# Nanobody substitutions against a beta/gamma crystallin domain

The target is a beta/gamma crystallin "Greek key" domain-containing protein from Pseudomonadota, possibly just one domain of it.

Target sequence: MLKTKVIVASLLMLAWPAVMQGAQWDSVTNKMNPVMGEAVAYDRSDCTAPGGQGYMVFQDKPGVTYSYVGSVFNDKTSCITIGTRTRIRMYQHKDFKGKTKDIDNADYDAIKQEAFSGWWDDTMSSIKVWKK

Starting nanobody: QVQLQESGGGLVQAGGSLRLSCAASGNIFKILEMGWYRQAPGKEREFVASINDGGKTDYADSVKGRFTISRDNAKNTVYLQMNSLKPEDTAVYYCAVVVRISPDNFRMEMYWGQGTQVTVSS

Folding the sequences together gives this model.
């Protein structure tokens, strides 16, 4: 079955690995699945975005920094998924200030999911993401 | 892809003014928020100002009363009017946007400009 038909159709004349890099939407699970060097934050605590509900992709790329996640997603994160061999540091305030929470995914094969409760639920204002 | 074009940086004496502009173009369904950030040598990039699609603004404490952010939705352009400039405002200023790419979902992405140098001499 051509479950990758969007990728296959666009890639026959192009390098496959380059087009497949980056987070990918899974319509069965309603998740945006991060790759290495990425994290995906969700408003919902189950790390899903049914109907394409709010989520935001964060990336470890040159020239990209998240000293503020923006007013739409500020204080909205209830769950985060983290790509393989990726670490994040979440910050309570803009500009990498306030209390921090580190989450490390050292796994080579599996995305890590973490739902927040209590104080950290809906708290994040800035974030750093990096490959390990 | 989304591209951001910054302009308006330069050298100015303390007490002077500059106006930065940043135009967003590319595959954009909706611009949810536009903002300005700055990075001085050896420091972390810091928030300066933002404006959302409803016109609500936010400012860093260090620039309140001196800087004004505005946007022109027809041109997908954000402006930063910088008055009463101080040597401490010297930095590379970066434009950033939070966008939706598609009407079919609420995927949000953040894009950054290449930066424009602002130098305030004493």
């Amino acid at each position: 079955m051509l479950k990758t038909k969007v990728i296959v159709a666009s890639l026959l004349m192009l390098a496959w690995p380059a087009v497949m890099q980056g987070a990918q939407w899974d319509s069965v699970t309603n998740k945006m699945n991060p790759v290495m060097g990425e994290a995906v934050a969700y408003d919902r605590s189950d790390c899903t975005a049914p109907g394409g509900q709010g989520y935001m992709v964060f990336q470890d790329k040159p020239g990209v920094t998240y000293s503020y996640v923006g007013s739409v997603f500020n204080d909205k994160t209830s769950c985060i998924t983290i790509g393989t061999r990726t670490r994040i540091r979440m910050y309570q305030h803009k500009d990498f200030k306030g209390k921090t929470k580190d989450i490390d995914n050292a796994d080579y094969d599996a995305i890590k999911q973490e739902a927040f409760s209590g104080w950290w639920d809906d708290t994040m204002s800035s974030i750093k993401v990096w490959k390990k | 892809q989304v591209q951001l074009q910054e302009s308006g940086g330069g050298l100015v004496q303390a007490g002077g003014s500059l106006r930065l502009s940043c135009a967003a173009s590319g595959n954009i369904f909706k611009i949810l928020e536009m903002g300005w950030y700055r990075q001085a040598p050896g420091k972390e990039r810091e928030f300066v100002a933002s404006i959302n699609d409803g016109g609500k603004t936010d400012y860093a404490d260090s620039v309140k009363g001196r800087f004004t952010i505005s946007r022109d939705n027809a041109k997908n352009t954000v402006y930063l009017q910088m008055n009463s400039l101080k040597p401490e405002d010297t930095a590379v200023y970066y434009c950033a946007v939070v966008v939706r790419i598609s009407p079919d979902n609420f995927r949000m992405e953040m894009y950054w400009g290449q930066g424009t140098q602002v130098t305030v001499s004493s």

The site includes the target's strand residues Y55 to V57, the loop from G63 to F73, and K94 to F96. Numbering runs sequentially along each chain, not by an antibody scheme. None of these binders has been made or tested; all structures and binding effects are predictions. Each round alters the parent sequence, the best design so far.

## M to F at position 108

The binder's M108, in CDR3, lies against target G54, V72 and F73, with a backbone hydrogen bond to Y55. What does an aromatic ring do here?

The modelled interaction gets stronger, and F108 is carried forward. It keeps those contacts and takes over target M56 from binder M110, while binder F106 gains a backbone bond to target Y55. The ring probably fills this hydrophobic patch better.

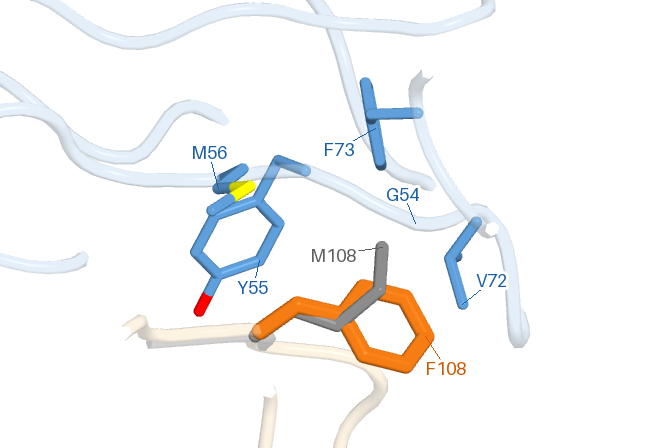
M to F at position 108 beside target G54, Y55, M56, V72 and F73, with the old side chain gray, the new one orange and target residues blue. These views use one predicted model apiece and draw its polar contacts as dashes; the text follows the consensus of the predictions, so the two can differ.

## S to D at position 50

The binder's S50, in CDR2, only grazes target Y68. Can it take a negative charge?

The substitution is predicted to be severely damaging, and no reliable binding arrangement emerges. A carboxylate may be costly to bury beside the tyrosine.

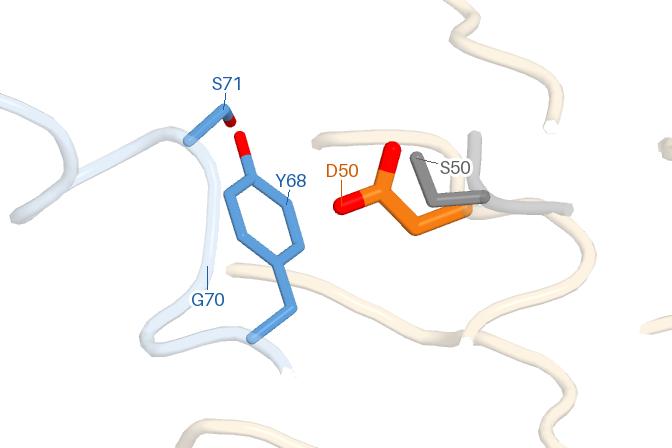
S to D at position 50, near target Y68, G70 and S71.

## N to Q at position 105

The binder's N105 brushes target Y55. What comes of a longer amide?

The design ranks lower. Q105 meets target W25 and hydrogen-bonds to Y55, but binder F108 loses target G54. The extra reach may displace the loop.

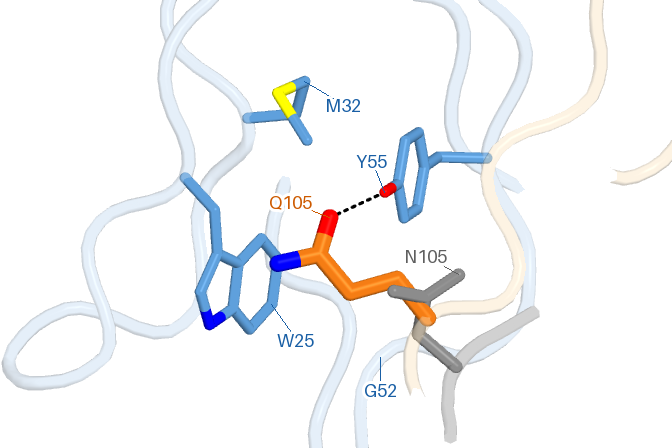
N to Q at position 105, with target W25, M32, G52 and Y55.

## R to W at position 107

The binder's R107 rests on target M32 and Y55. How does tryptophan compare?

It is predicted to diminish binding sharply, leaving no trustworthy model of the complex. A rigid indole perhaps cannot settle where flexible arginine does.

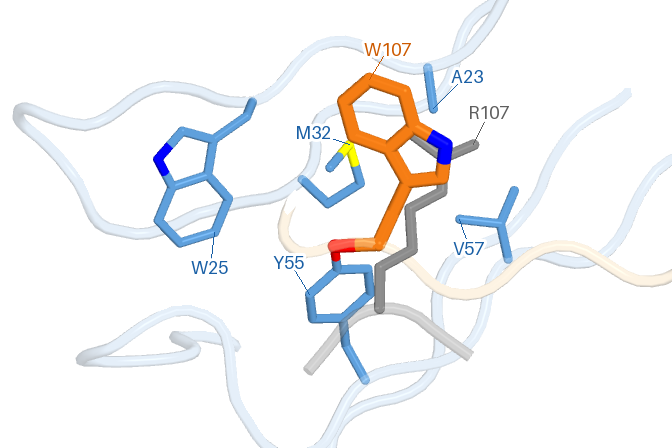
R to W at position 107, among target A23, W25, M32, Y55 and V57.

## F to N at position 108

The binder's F108 covers target G54, M56, V72 and F73. What if it becomes small and polar?

The design ranks far lower and finds no dependable fit. Asparagine presumably leaves the hydrophobic patch poorly covered.

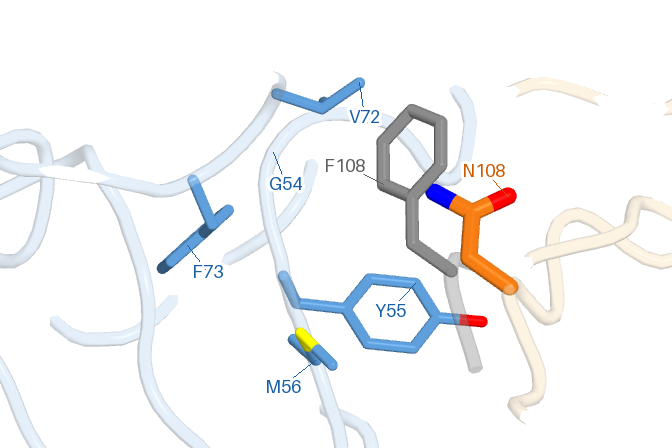
F to N at position 108, facing target G54, Y55, M56, V72 and F73.

## L to I at position 32, D to E at 58, V to I at 98

Binder L32 sits on target V72, binder D58 forms a salt bridge with target K94, and binder V98 skims target V69 and G70. How do these conservative substitutions fare together?

They are predicted to boost binding, and all enter the parent sequence. I32 eases away from V72, E58 keeps the bridge and adds a hydrogen bond to target Y68, and I98 reaches target M56. Binder Y37 also meets target S67. Longer side chains at 58 and 98 may help, but their effects cannot be separated.

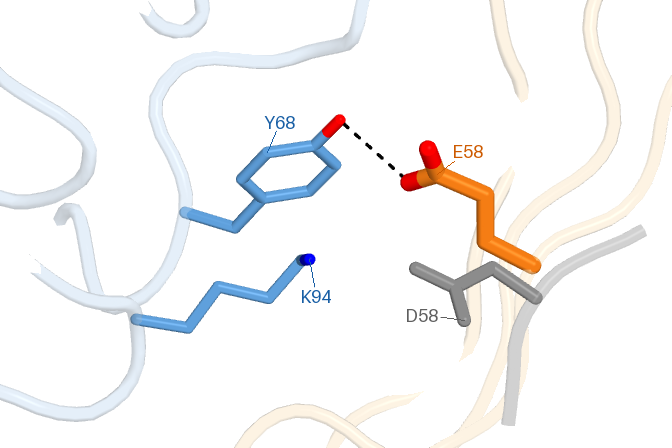
D to E at position 58, with target Y68 and K94.

## F to E at position 106

The binder's F106 touches target G52 and bonds to Y55 through the backbone. Does an acid suit this spot?

The modelled interaction gets weaker. E106 touches target Q53, and its backbone bond shifts to G52. Binder F108 loses a backbone bond it has gained with target V57, suggesting that the loop slips along the strand.

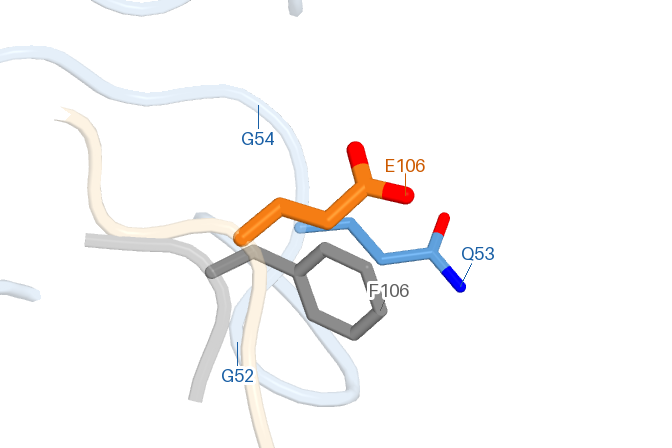
F to E at position 106, beside target G52, Q53 and G54.

## F to D at position 106, R to W at 107, F to W at 108

These binder residues line target G52 to V57, with R107 now on Y55 and V57 and F108 also reaching V72 and F73. What happens with an acid and two indoles?

The combination ranks far lower, with no credible bound structure. W107 has already proved unfavorable alone and could be enough to explain this.

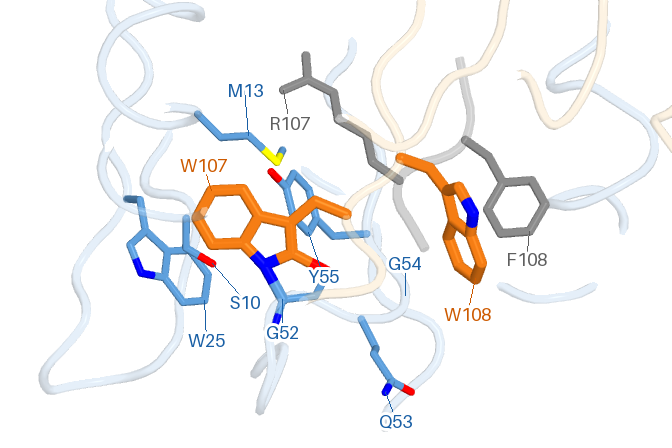
F to W at position 108 and R to W at 107, with target S10, M13, W25 and G52 to Y55.

## F to L at position 106, R to Y at 107, F to L at 108

What if the same binder stretch along target G52 to V57 receives leucines and a tyrosine?

Predicted binding falls steeply. L106 touches target Q53 and Y107 lies on M32, Y55 and V57, but L108 retains only V72. The backbone bonds from 106 and 108 vanish, a plausible cause that cannot be pinned on one substitution.

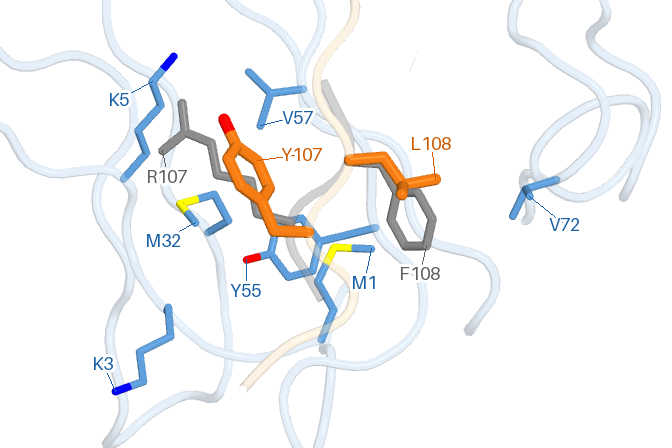
F to L at position 108 and R to Y at 107, with target M1, K3, K5, M32, Y55, V57 and V72.

## N to Q at position 52

The binder's N52, in CDR2, hardly reaches target S71. Does extra length matter?

The substitution is predicted to be tolerated, ranking about the same, and the parent sequence stays. Q52 settles against S71, apparently to little effect.

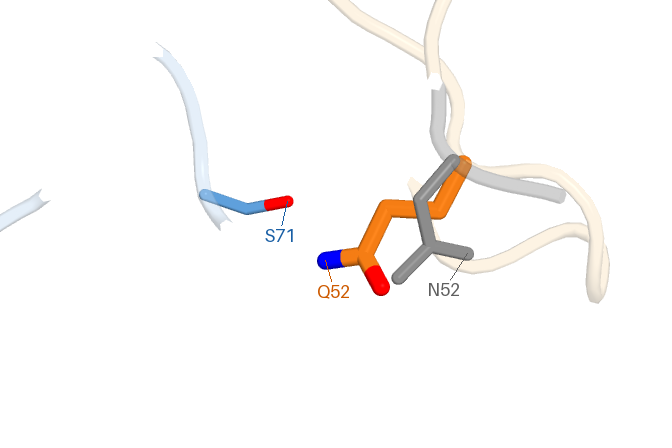
N to Q at position 52, next to target S71.

## F to Q at position 108

Can glutamine, close to methionine in size, replace binder F108 on target G54, M56, V72 and F73?

It is predicted to be highly damaging, and no convincing complex forms. As with asparagine, a polar amide seems ill-suited to this greasy surface.

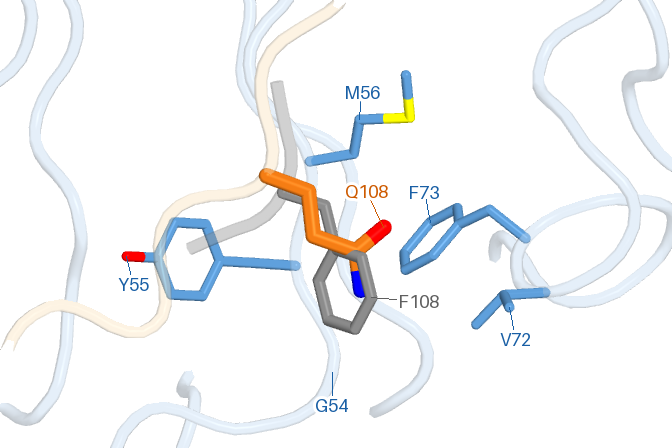
F to Q at position 108, facing target G54, Y55, M56, V72 and F73.

## F to P at position 106

Binder F106 still touches target G52 and bonds to the Y55 backbone. What does proline do?

The modelled interaction gets much stronger, and P106 joins the parent sequence. It keeps the backbone bond and nestles against target W25, Q53 and Y55. Binder N105 now touches W25 and hydrogen-bonds to Y55, while binder R100 bonds to the target's G52 backbone. Proline probably holds CDR3 in a shape that fits.

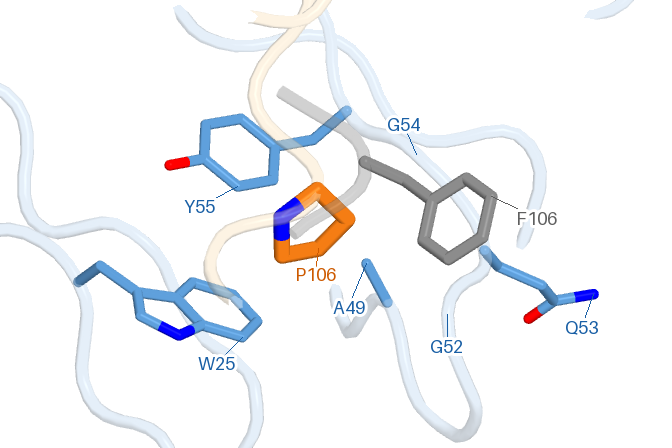
F to P at position 106, among target W25, A49 and G52 to Y55.

## E to P at position 33, I to F at 98, P to D at 106

Binder E33 hydrogen-bonds to target S71, binder I98 contacts target M56, and binder P106 sits against target W25, Q53 and Y55. How does replacing them all turn out?

The design ranks far lower, and its placement on the target is uncertain. Lost hydrogen bonds, crowding at 98 or a looser CDR3 could each contribute.

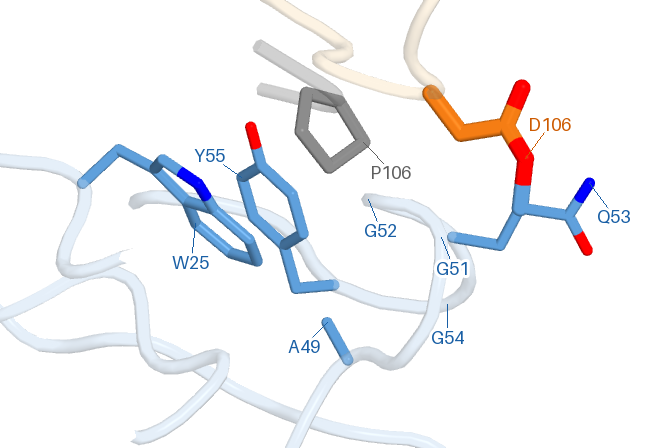
P to D at position 106, with target W25, A49 and G51 to Y55.

## E to Y at position 109

The binder's E109 makes only glancing contact with target Q59. Is there room for a ring?

The substitution is predicted to diminish binding greatly. Y109 finds no lasting partner, and binder Y37, R100 and P106 lose target S67, G52 and Q53, respectively. Glutamate may support the loop indirectly; its own contacts do not explain so large a drop.

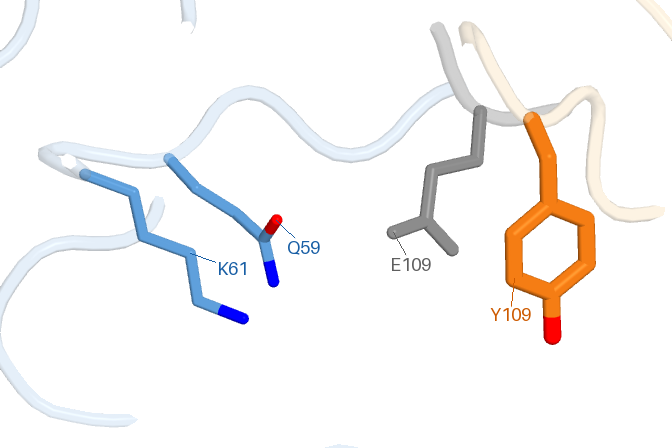
E to Y at position 109, near target Q59 and K61.

## P to V at position 106

Can similarly sized valine stand in for binder P106 against target W25, Q53 and Y55?

The modelled interaction gets far weaker. V106 keeps the backbone bond but shifts onto target G52 and G54, and binder R100 and N105 lose their hydrogen bonds. This suggests that proline's ring matters more than its size.

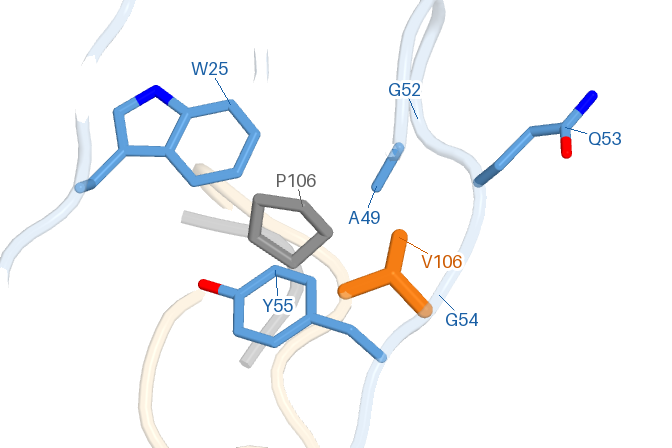
P to V at position 106, among target W25, A49 and G52 to Y55.

## N to D at position 105, P to F at 106, E to V at 109

Binder N105 and P106 both engage target W25 and Y55, while binder E109 grazes target Q59. What follows from these substitutions together?

The design ranks far lower. D105 still bonds to Y55 but leaves W25, F106 touches only target G52 and Q53, and V109 has no stable contact. Binder Y37, R45 and R100 also lose contacts. Giving up proline probably contributes, though it is not isolated here.

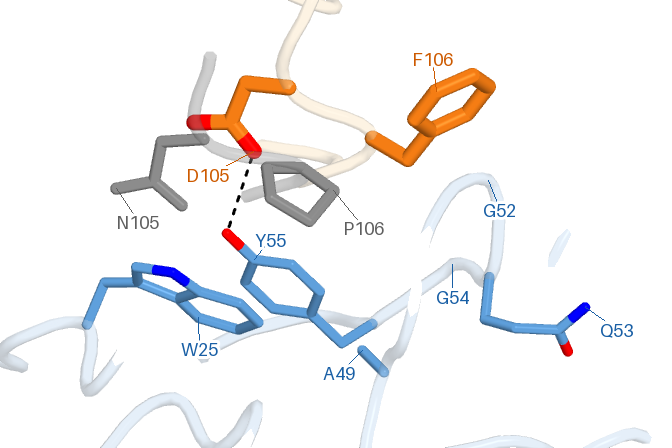
P to F at position 106 and N to D at 105, with target W25, A49 and G52 to Y55.

## What does this target want from a binder?

The best design carries I32, E58, I98, P106 and F108. It ranks far above the start, with a confidently predicted interface.

Final nanobody: QVQLQESGGGLVQAGGSLRLSCAASGNIFKIIEMGWYRQAPGKEREFVASINDGGKTEYADSVKGRFTISRDNAKNTVYLQMNSLKPEDTAVYYCAVIVRISPDNPRFEMYWGQGTQVTVSS

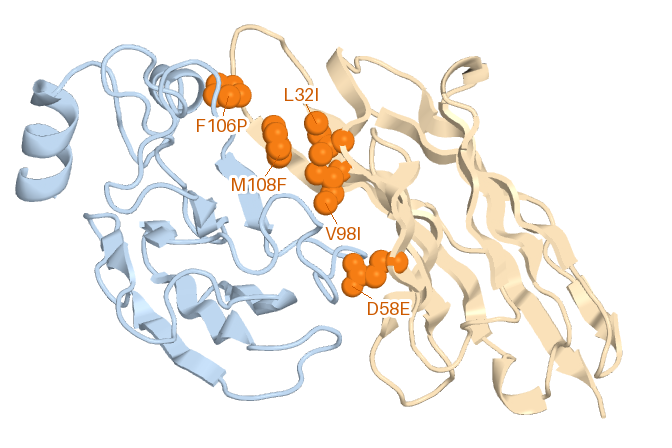
The final complex, with the target pale blue, the binder pale orange and side chains that differ from the start as orange spheres.

The predictions favor a CDR3 whose backbone pairs with target Y55 and V57. Binder position 106 does best with proline, against target W25 and Y55, and 108 with phenylalanine, over target M56, V72 and F73. Around them, keep N105, R107 and E109. E58 and I98 are favored only as part of a group with I32.

The framework also carries much of the modelled interface, though it is never varied. Binder Y37 and F47 lie on target Y68, binder W112 covers target V64 and T65, and binder E44 pairs with target K128. In CDR1, E33 hydrogen-bonds to target S71.

The predictions disfavor polar amides at binder position 108, glutamate or valine at 106, glutamine at 105, tryptophan at 107, tyrosine at 109 and aspartate at 50. New contacts seem to count for little when they disturb the fit of CDR3.